The target is a blue (type 1) copper domain-containing protein from Gemmatimonas.

Target sequence: MRFAQSLCPLAAVLLSLSPAHAARSQAAAPAKPAVAAAAAKPALNANRVTYVAVSGVDYNFTAPDQVPAGVVAFNLTNAGADLHALALLELPANHTLREFLDMYHSKGIIPPWMPTLGQTGPIAPNQEAFLTVRMKPGRYILACMIPARDGRAHTEKGMVKMITVK

Starting minibinder: MTKEEIEKAIEESKEYIRKYLDKKVGLKIKQIATFVIVKHPELVNSYEEVKEILFEKEKEYGGLRGFRKFFYS

In silico complex, binder last:
């Protein structure tokens, strides 16, 4: 089945400006840059929610490398064949991704120095989930914390991505 | 899904969860519920209900230490 319940959630995030506005009052620049262009600029409006699409496959996340600080709504879509989930962890400046992975893979624990901001539950193929959090500038890890069934956990299969919030 | 169906799935998942408990310390209800759903994917839409039933079992078994014993019973 190719139908997903939320095929077009991205359209709701893209525009807050009328198309006709660009020609009349902002002659030198587009009235509103695309959301991707806004990711390159410091859009630090406290009332704004930044929508971030996260696509999970077997076994990787696709997501922007950089996200503006503030309220961020992550929309996880499972485009793979396995169950997936999204956990959002803060990576403090004095620690590394390797330290997290070493401890998690060897001992099965999240280090005590690594706050968990939130997580979804597992979702099936073609399902989606939302995780909305307030994020301060810093480094963060997107991780699929689905445990090993008979072998390697999803983080061992590479389902981890570092992103920067600024 | 009925409470009885979820309880059966939890019971059937105990062997899988025990292997993980033997290797790890500090498993939380969210993770155990995920393990149940890994073994019983038909429960993917019942994640919150699975967590609730596991929480009830934790209370019934007298908290965290007793709850660990549930998986070996």

All structures and outcomes here were predicted by a model rather than measured, and real binding may differ.

Round 1 made V25P/T34L in the starting design. The binder's Val25, in a loop, had grazed target Ile109, and its Thr34, on helix 2, had grazed target Pro122 and Ile146. The variant was predicted to be the far stronger binder and became the best design so far. Pro25 rested on target Lys107, Leu34 nestled against target Pro122, Met145, Ile146 and Pro147, and binder Tyr20 gained contacts with target Asp150 and Gly151. Leucine probably suited this nonpolar patch better than threonine, though proline may also have helped by stiffening the loop.

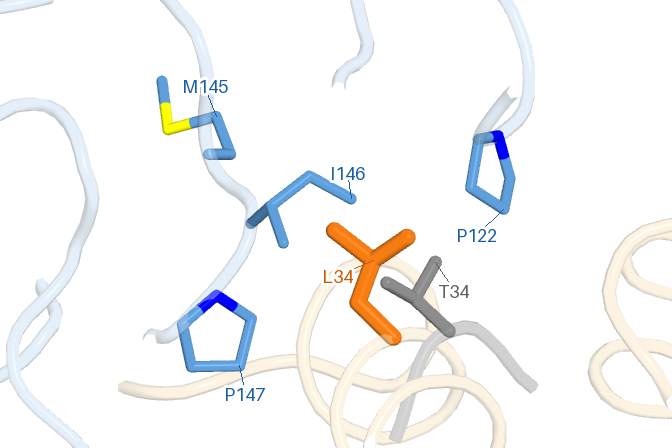
T34L, with the old side chain in gray, the new one in orange, and target Pro122, Met145, Ile146 and Pro147 in blue. In every panel, a dashed line is a polar contact in that particular model; the description keeps to bonds found in a majority of the models.

Round 2 tried Y16F/K30R. Binder Tyr16, on helix 1, had hydrogen-bonded to the backbone of target Ala148, while Lys30, on helix 2, had brushed target Gln119. The variant was expected to keep about the same affinity and was not adopted. Phe16 only skimmed target Ala148 and Arg149, and Arg30 still brushed Gln119, suggesting that the lost hydroxyl contributed little.

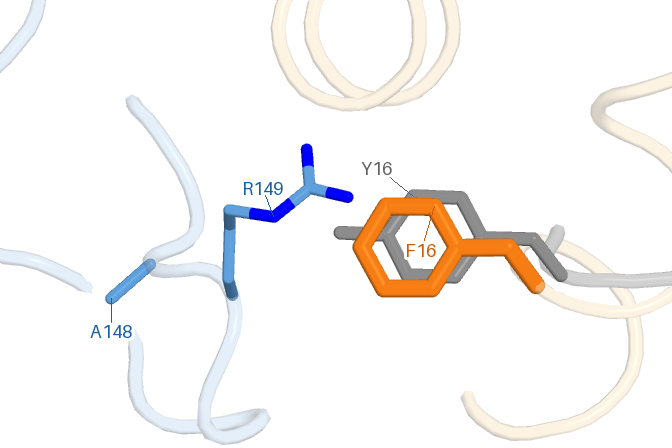
Y16F beside target Ala148 and Arg149.

Round 3 put K24E/L27F in the binder's loop. Lys24 had lain against target Lys107 and formed a salt bridge with Glu156, and Leu27 had met target Gly108 through packing and a backbone hydrogen bond. The computed result was a large loss of binding. The pose shifted, Glu24 kept only faint contacts, and Phe27 had no lasting partner. Reversing a charge near the target's glutamate was a plausible contributor.

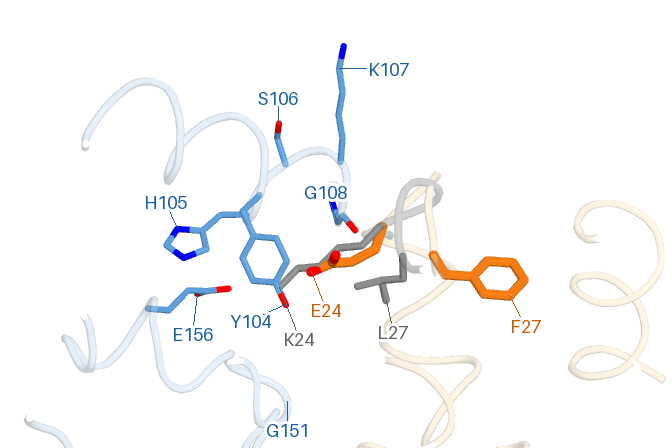
K24E/L27F with target Tyr104 through Gly108, Gly151 and Glu156.

Round 4 introduced K30D/Q31K on the binder's helix 2, where Lys30 had brushed target Gln119 and Gln31 had leaned on target Tyr104. The predicted effect was to strengthen binding, and both mutations joined V25P/T34L in the best design so far. Asp30 and Lys31 each hydrogen-bonded to Gln119, and Lys31 also lay against target Met145. A glutamine amide both donates and accepts hydrogen bonds, which may explain why the pair suited it.

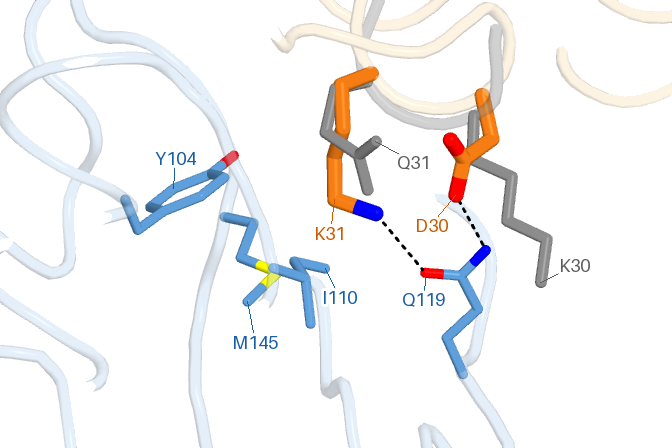
K30D/Q31K with target Tyr104, Ile110, Gln119 and Met145.

Round 5 tested Y20T/I37W. Binder Tyr20, on helix 1, had covered target Asp150 and Gly151 and hydrogen-bonded to the Asp150 backbone, while Ile37, on helix 2, had rested on target Pro122. Modelling suggested far poorer binding. No reliable placement emerged, so new contacts could not be read. Threonine may have been too short, or tryptophan too bulky.

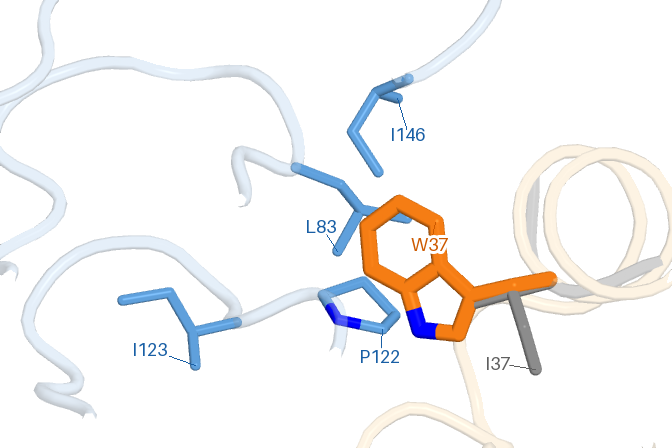
I37W laid onto the earlier design's pose, with target Leu83, Pro122, Ile123 and Ile146.

Round 6 made Y20H/F35Y, changing the binder's tyrosine at target Asp150 and Gly151 and its helix 2 phenylalanine on target Pro147. The variant was predicted to be neither stronger nor weaker, and the best design so far stayed. His20 kept the packing without the hydrogen bond, while Tyr35 stayed on Pro147 and bonded to the Gly151 backbone. Either aromatic rings sufficed at both positions, or a loss and a gain cancelled.

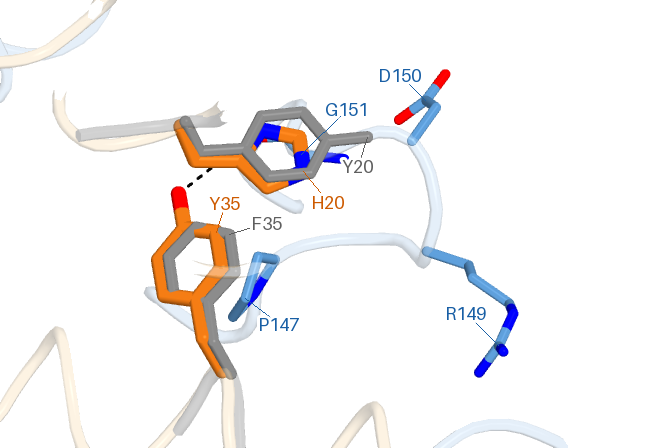
Y20H/F35Y with target Pro147, Arg149, Asp150 and Gly151.

Round 7 brought G26E/L34Y. Gly26, in the binder's loop, had shared a backbone hydrogen bond with target Lys107, and Leu34 had sat against target Pro122, Ile146 and Pro147. The variant was expected to lose much affinity. In a shifted pose, Glu26 merely grazed target Ile109 and Ile110, Tyr34 reached target Ala85 and the Thr120 backbone, and binder Tyr20 left Asp150 and Gly151. The larger ring may have displaced the binder, or the loop may have needed glycine's flexibility.

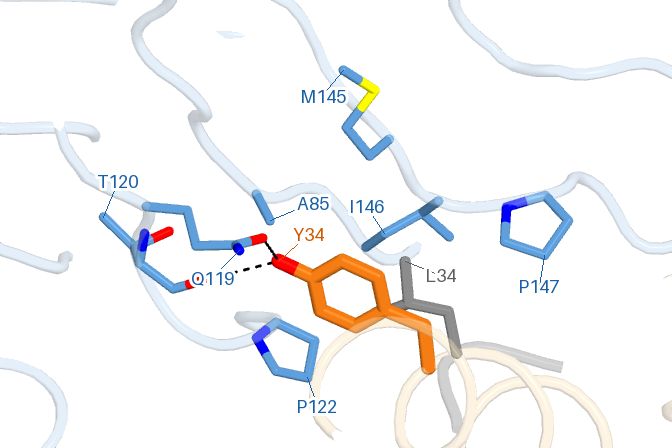
L34Y among target Ala85, Thr120, Pro122, Met145 and Ile146.

Round 8 tried Y16W/L27I. In the best design so far, binder Tyr16 had hydrogen-bonded to the backbone of target Arg149, and Leu27 had covered target Gly108. The modelled result was a large drop in binding. Trp16 lay against Arg149, Ile27 hardly reached Gly108, and binder Tyr20 lost its contacts. Isoleucine's branch near the backbone may have fitted the loop poorly, though tryptophan could share the blame.

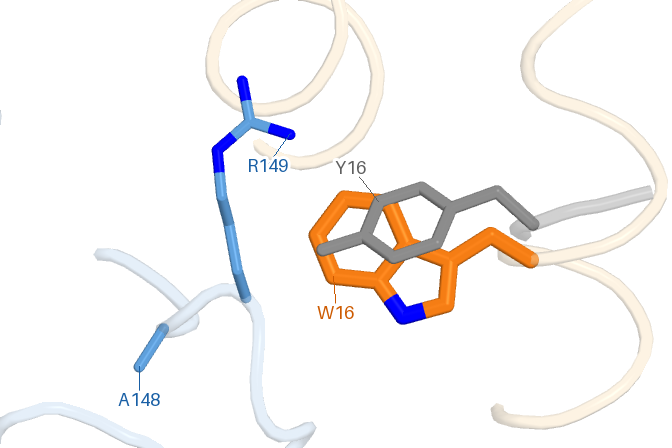
Y16W beside target Ala148 and Arg149.

Round 9 introduced P25Q/V38W. Binder Pro25 had rested on target Lys107, and Val38, on helix 2, on target Pro147 and Arg149. The predicted effect was to weaken binding greatly. The model could not settle on a complex. Tryptophan probably overfilled valine's space, and losing proline may have loosened the loop.

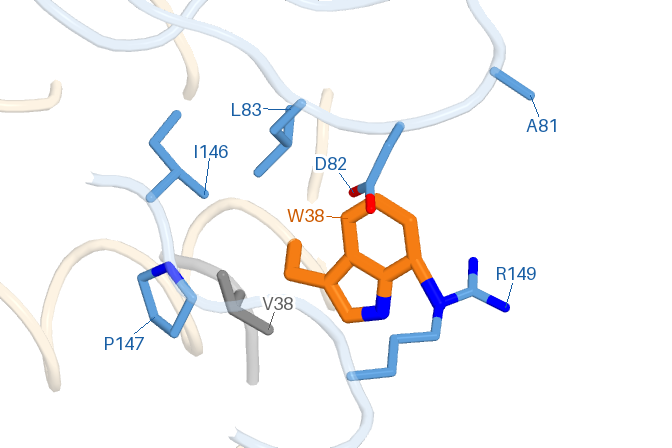
V38W with target Asp82, Leu83, Ile146, Pro147 and Arg149.

Round 10 tested K24F/G26L, replacing the binder's salt-bridge partner for target Glu156 and the glycine bonded to the backbone of target Lys107. Modelling pointed to much poorer binding. Phe24 lay along target Ser106, Lys107 and Gly108, Leu26 made no stable contact, and binder Tyr20 came away from its partners. The new packing apparently could not make up for the lost interactions.

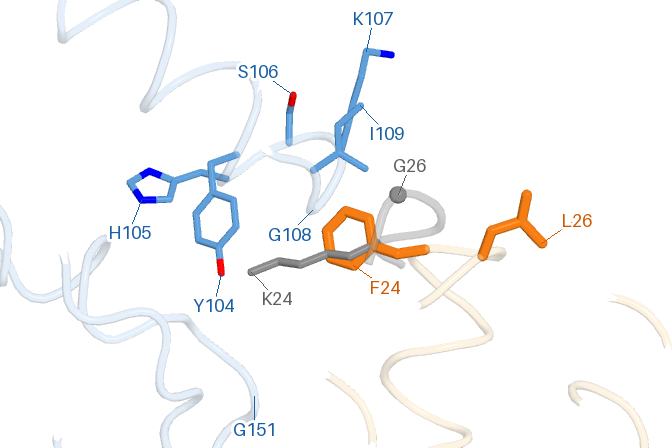
K24F/G26L with target Tyr104 through Ile109 and Gly151.

Round 11 made L34N/V38A on the binder's helix 2, where the two residues had together covered target Pro122, Ile146, Pro147 and Arg149. The variant was predicted to be the far weaker binder. It had no dependable pose. A polar asparagine and a small alanine likely removed too much hydrophobic surface from the middle of the interface.

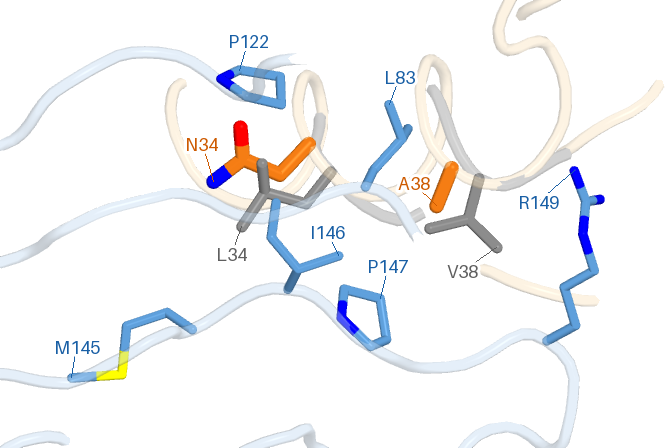
L34N/V38A with target Pro122, Ile146, Pro147 and Arg149.

Round 12 brought L27N/I37L, at binder residues that had touched target Gly108 and Pro122, respectively. Affinity was expected to fall sharply. Leu37 kept Pro122 and added target Leu83, but Asn27 found no steady partner, and binder Asp30 lost its bond to target Gln119. Since packing survived at position 37, the loop mutation seemed the likelier cause.

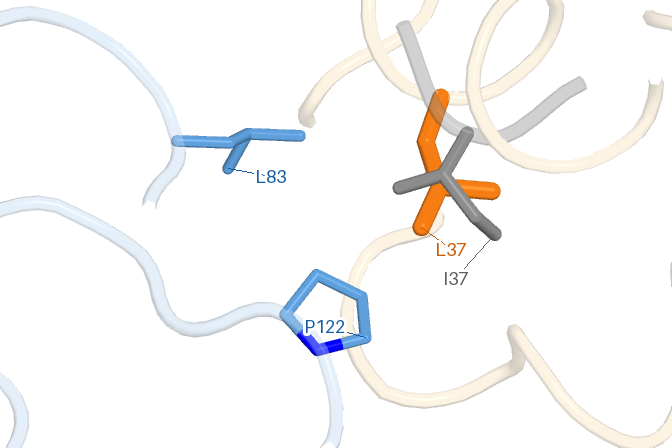
I37L beside target Leu83 and Pro122.

Round 13 tried P25W/I37F. The binder's proline had leaned on target Lys107, and its isoleucine on target Pro122. The computed result was a large loss of binding relative to the best design so far. The placement was too uncertain to give contacts. Either ring could have crowded a site that had held a more compact residue.

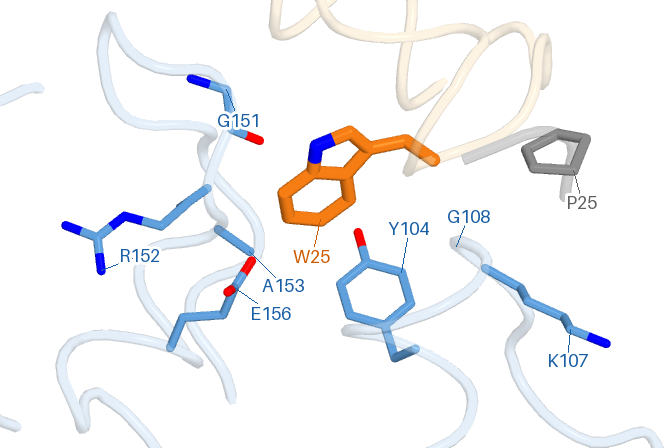
P25W laid onto the earlier design's pose, with target Tyr104, Lys107, Gly108 and Glu156.

Round 14 introduced V38Y/V44L. Binder Val38 had met target Pro147 and Arg149, and Val44, in the loop after helix 2, had met target Leu83, Pro122 and Ile123. The mutations were predicted to weaken binding severely. No trustworthy pose was found. Both side chains had grown, so crowding was a reasonable guess.

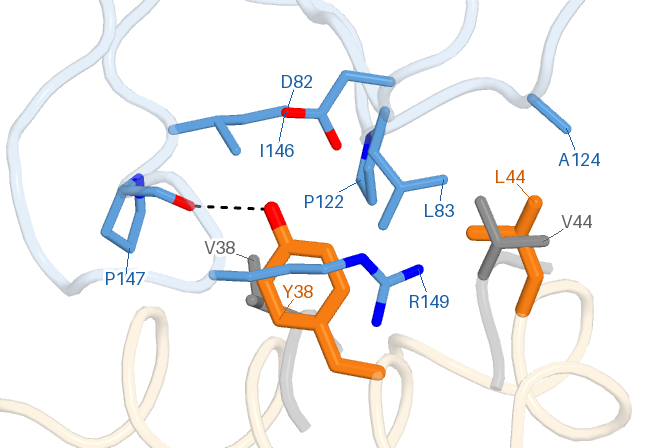
V38Y/V44L with target Leu83, Pro122, Pro147 and Arg149.

Round 15 tested E4K/K28D. Neither the binder's Glu4, on helix 1, nor its loop residue Lys28 had touched the target consistently. The calculation suggested far poorer binding. The new residues made no lasting contact either, although binder Tyr20 lost target Asp150 and Gly151, and binder Lys24 and Lys31 gained hydrogen bonds. Contacts at the mutated sites did not explain the result.

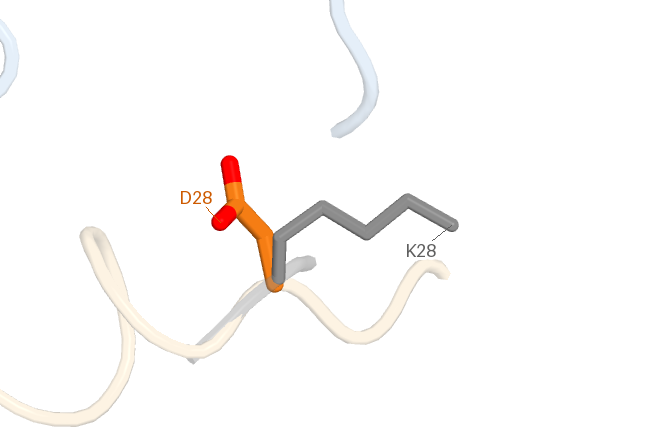
K28D, with no target residue close enough to be drawn.

Round 16 made L27V/V44R. Binder Leu27 had covered target Gly108, and Val44 had sat against target Leu83, Pro122 and Ile123. This variant was modelled as a much weaker binder. In a different pose, Val27 had no steady contact, while Arg44 formed a salt bridge with target Asp82 but also approached target Arg149. Repulsion between the arginines and the lost packing may have outweighed the new bridge.

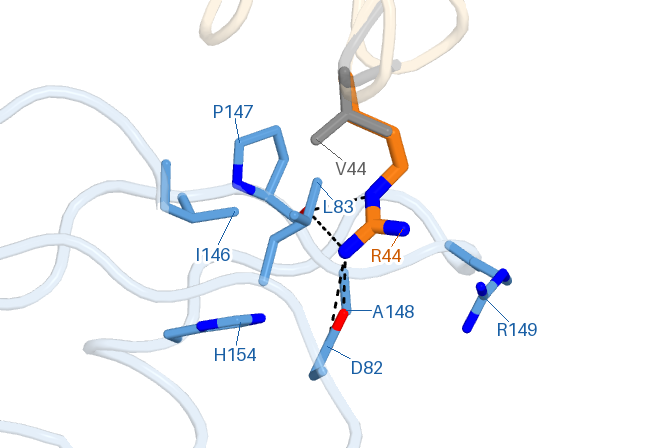
V44R, with the old binder laid onto the new pose, near target Asp82, Leu83, Pro147 and Arg149.

Round 17 brought L27F/L34F, replacing the binder's leucine on target Gly108 and its leucine on target Pro122, Ile146 and Pro147. The variant was expected to lose a great deal of affinity. Phe27 made no stable contact, Phe34 traded Pro147 for target Gln119 and Met145, and binder Tyr20 lost its hydrogen bond. As in rounds 3 and 7, aromatic rings seemed poor substitutes for these leucines.

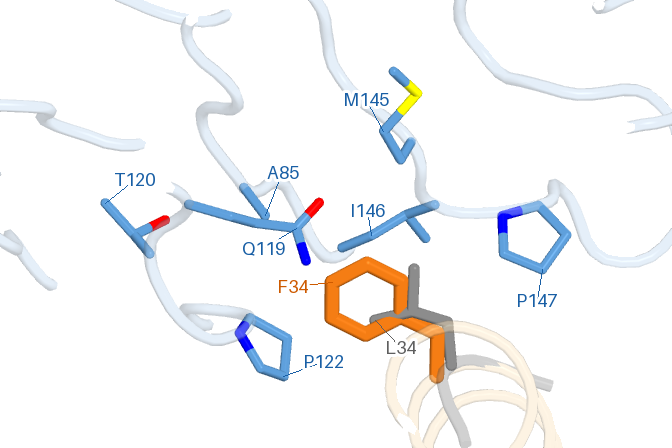
L34F among target Gln119, Pro122, Met145, Ile146 and Pro147.

The best design overall was that of round 4, carrying V25P/K30D/Q31K/T34L. It was predicted to bind far better than the start, with a confidently modelled interface.

Final sequence: MTKEEIEKAIEESKEYIRKYLDKKPGLKIDKIALFVIVKHPELVNSYEEVKEILFEKEKEYGGLRGFRKFFYS

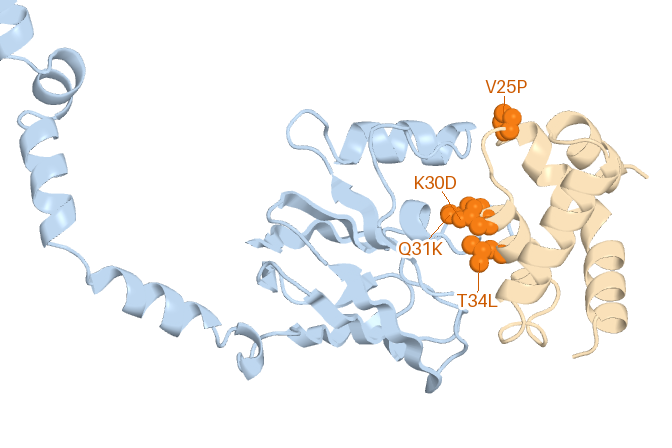
The whole final complex, with the target in pale blue, the binder in pale orange, and the side chains that differ from the start as orange spheres.

Because mutations came in pairs, preferences at single positions remain inferences. The predictions favored medium-sized aliphatic residues, binder Leu34, Ile37, Val38 and Val44, over the target's nonpolar surface of Leu83, Pro122, Ile146 and Pro147, flanked by aromatic rings at binder positions 35 and 47. They also favored binder Asp30 and Lys31 together at target Gln119, and a ring at binder position 20 against target Asp150 and Gly151. In the binder's loop, they preferred a positive Lys24 for target Glu156, followed by Pro25, Gly26 and Leu27 along target Lys107 and Gly108.

The predictions disfavored variants with aromatic bulk at binder positions 34, 37 or 38, small or polar residues at 34 or 38, or larger ones at 44. Every variant replacing Lys24, Pro25, Gly26, Leu27 or Lys28 also fared far worse in the model, which argued for keeping that loop intact.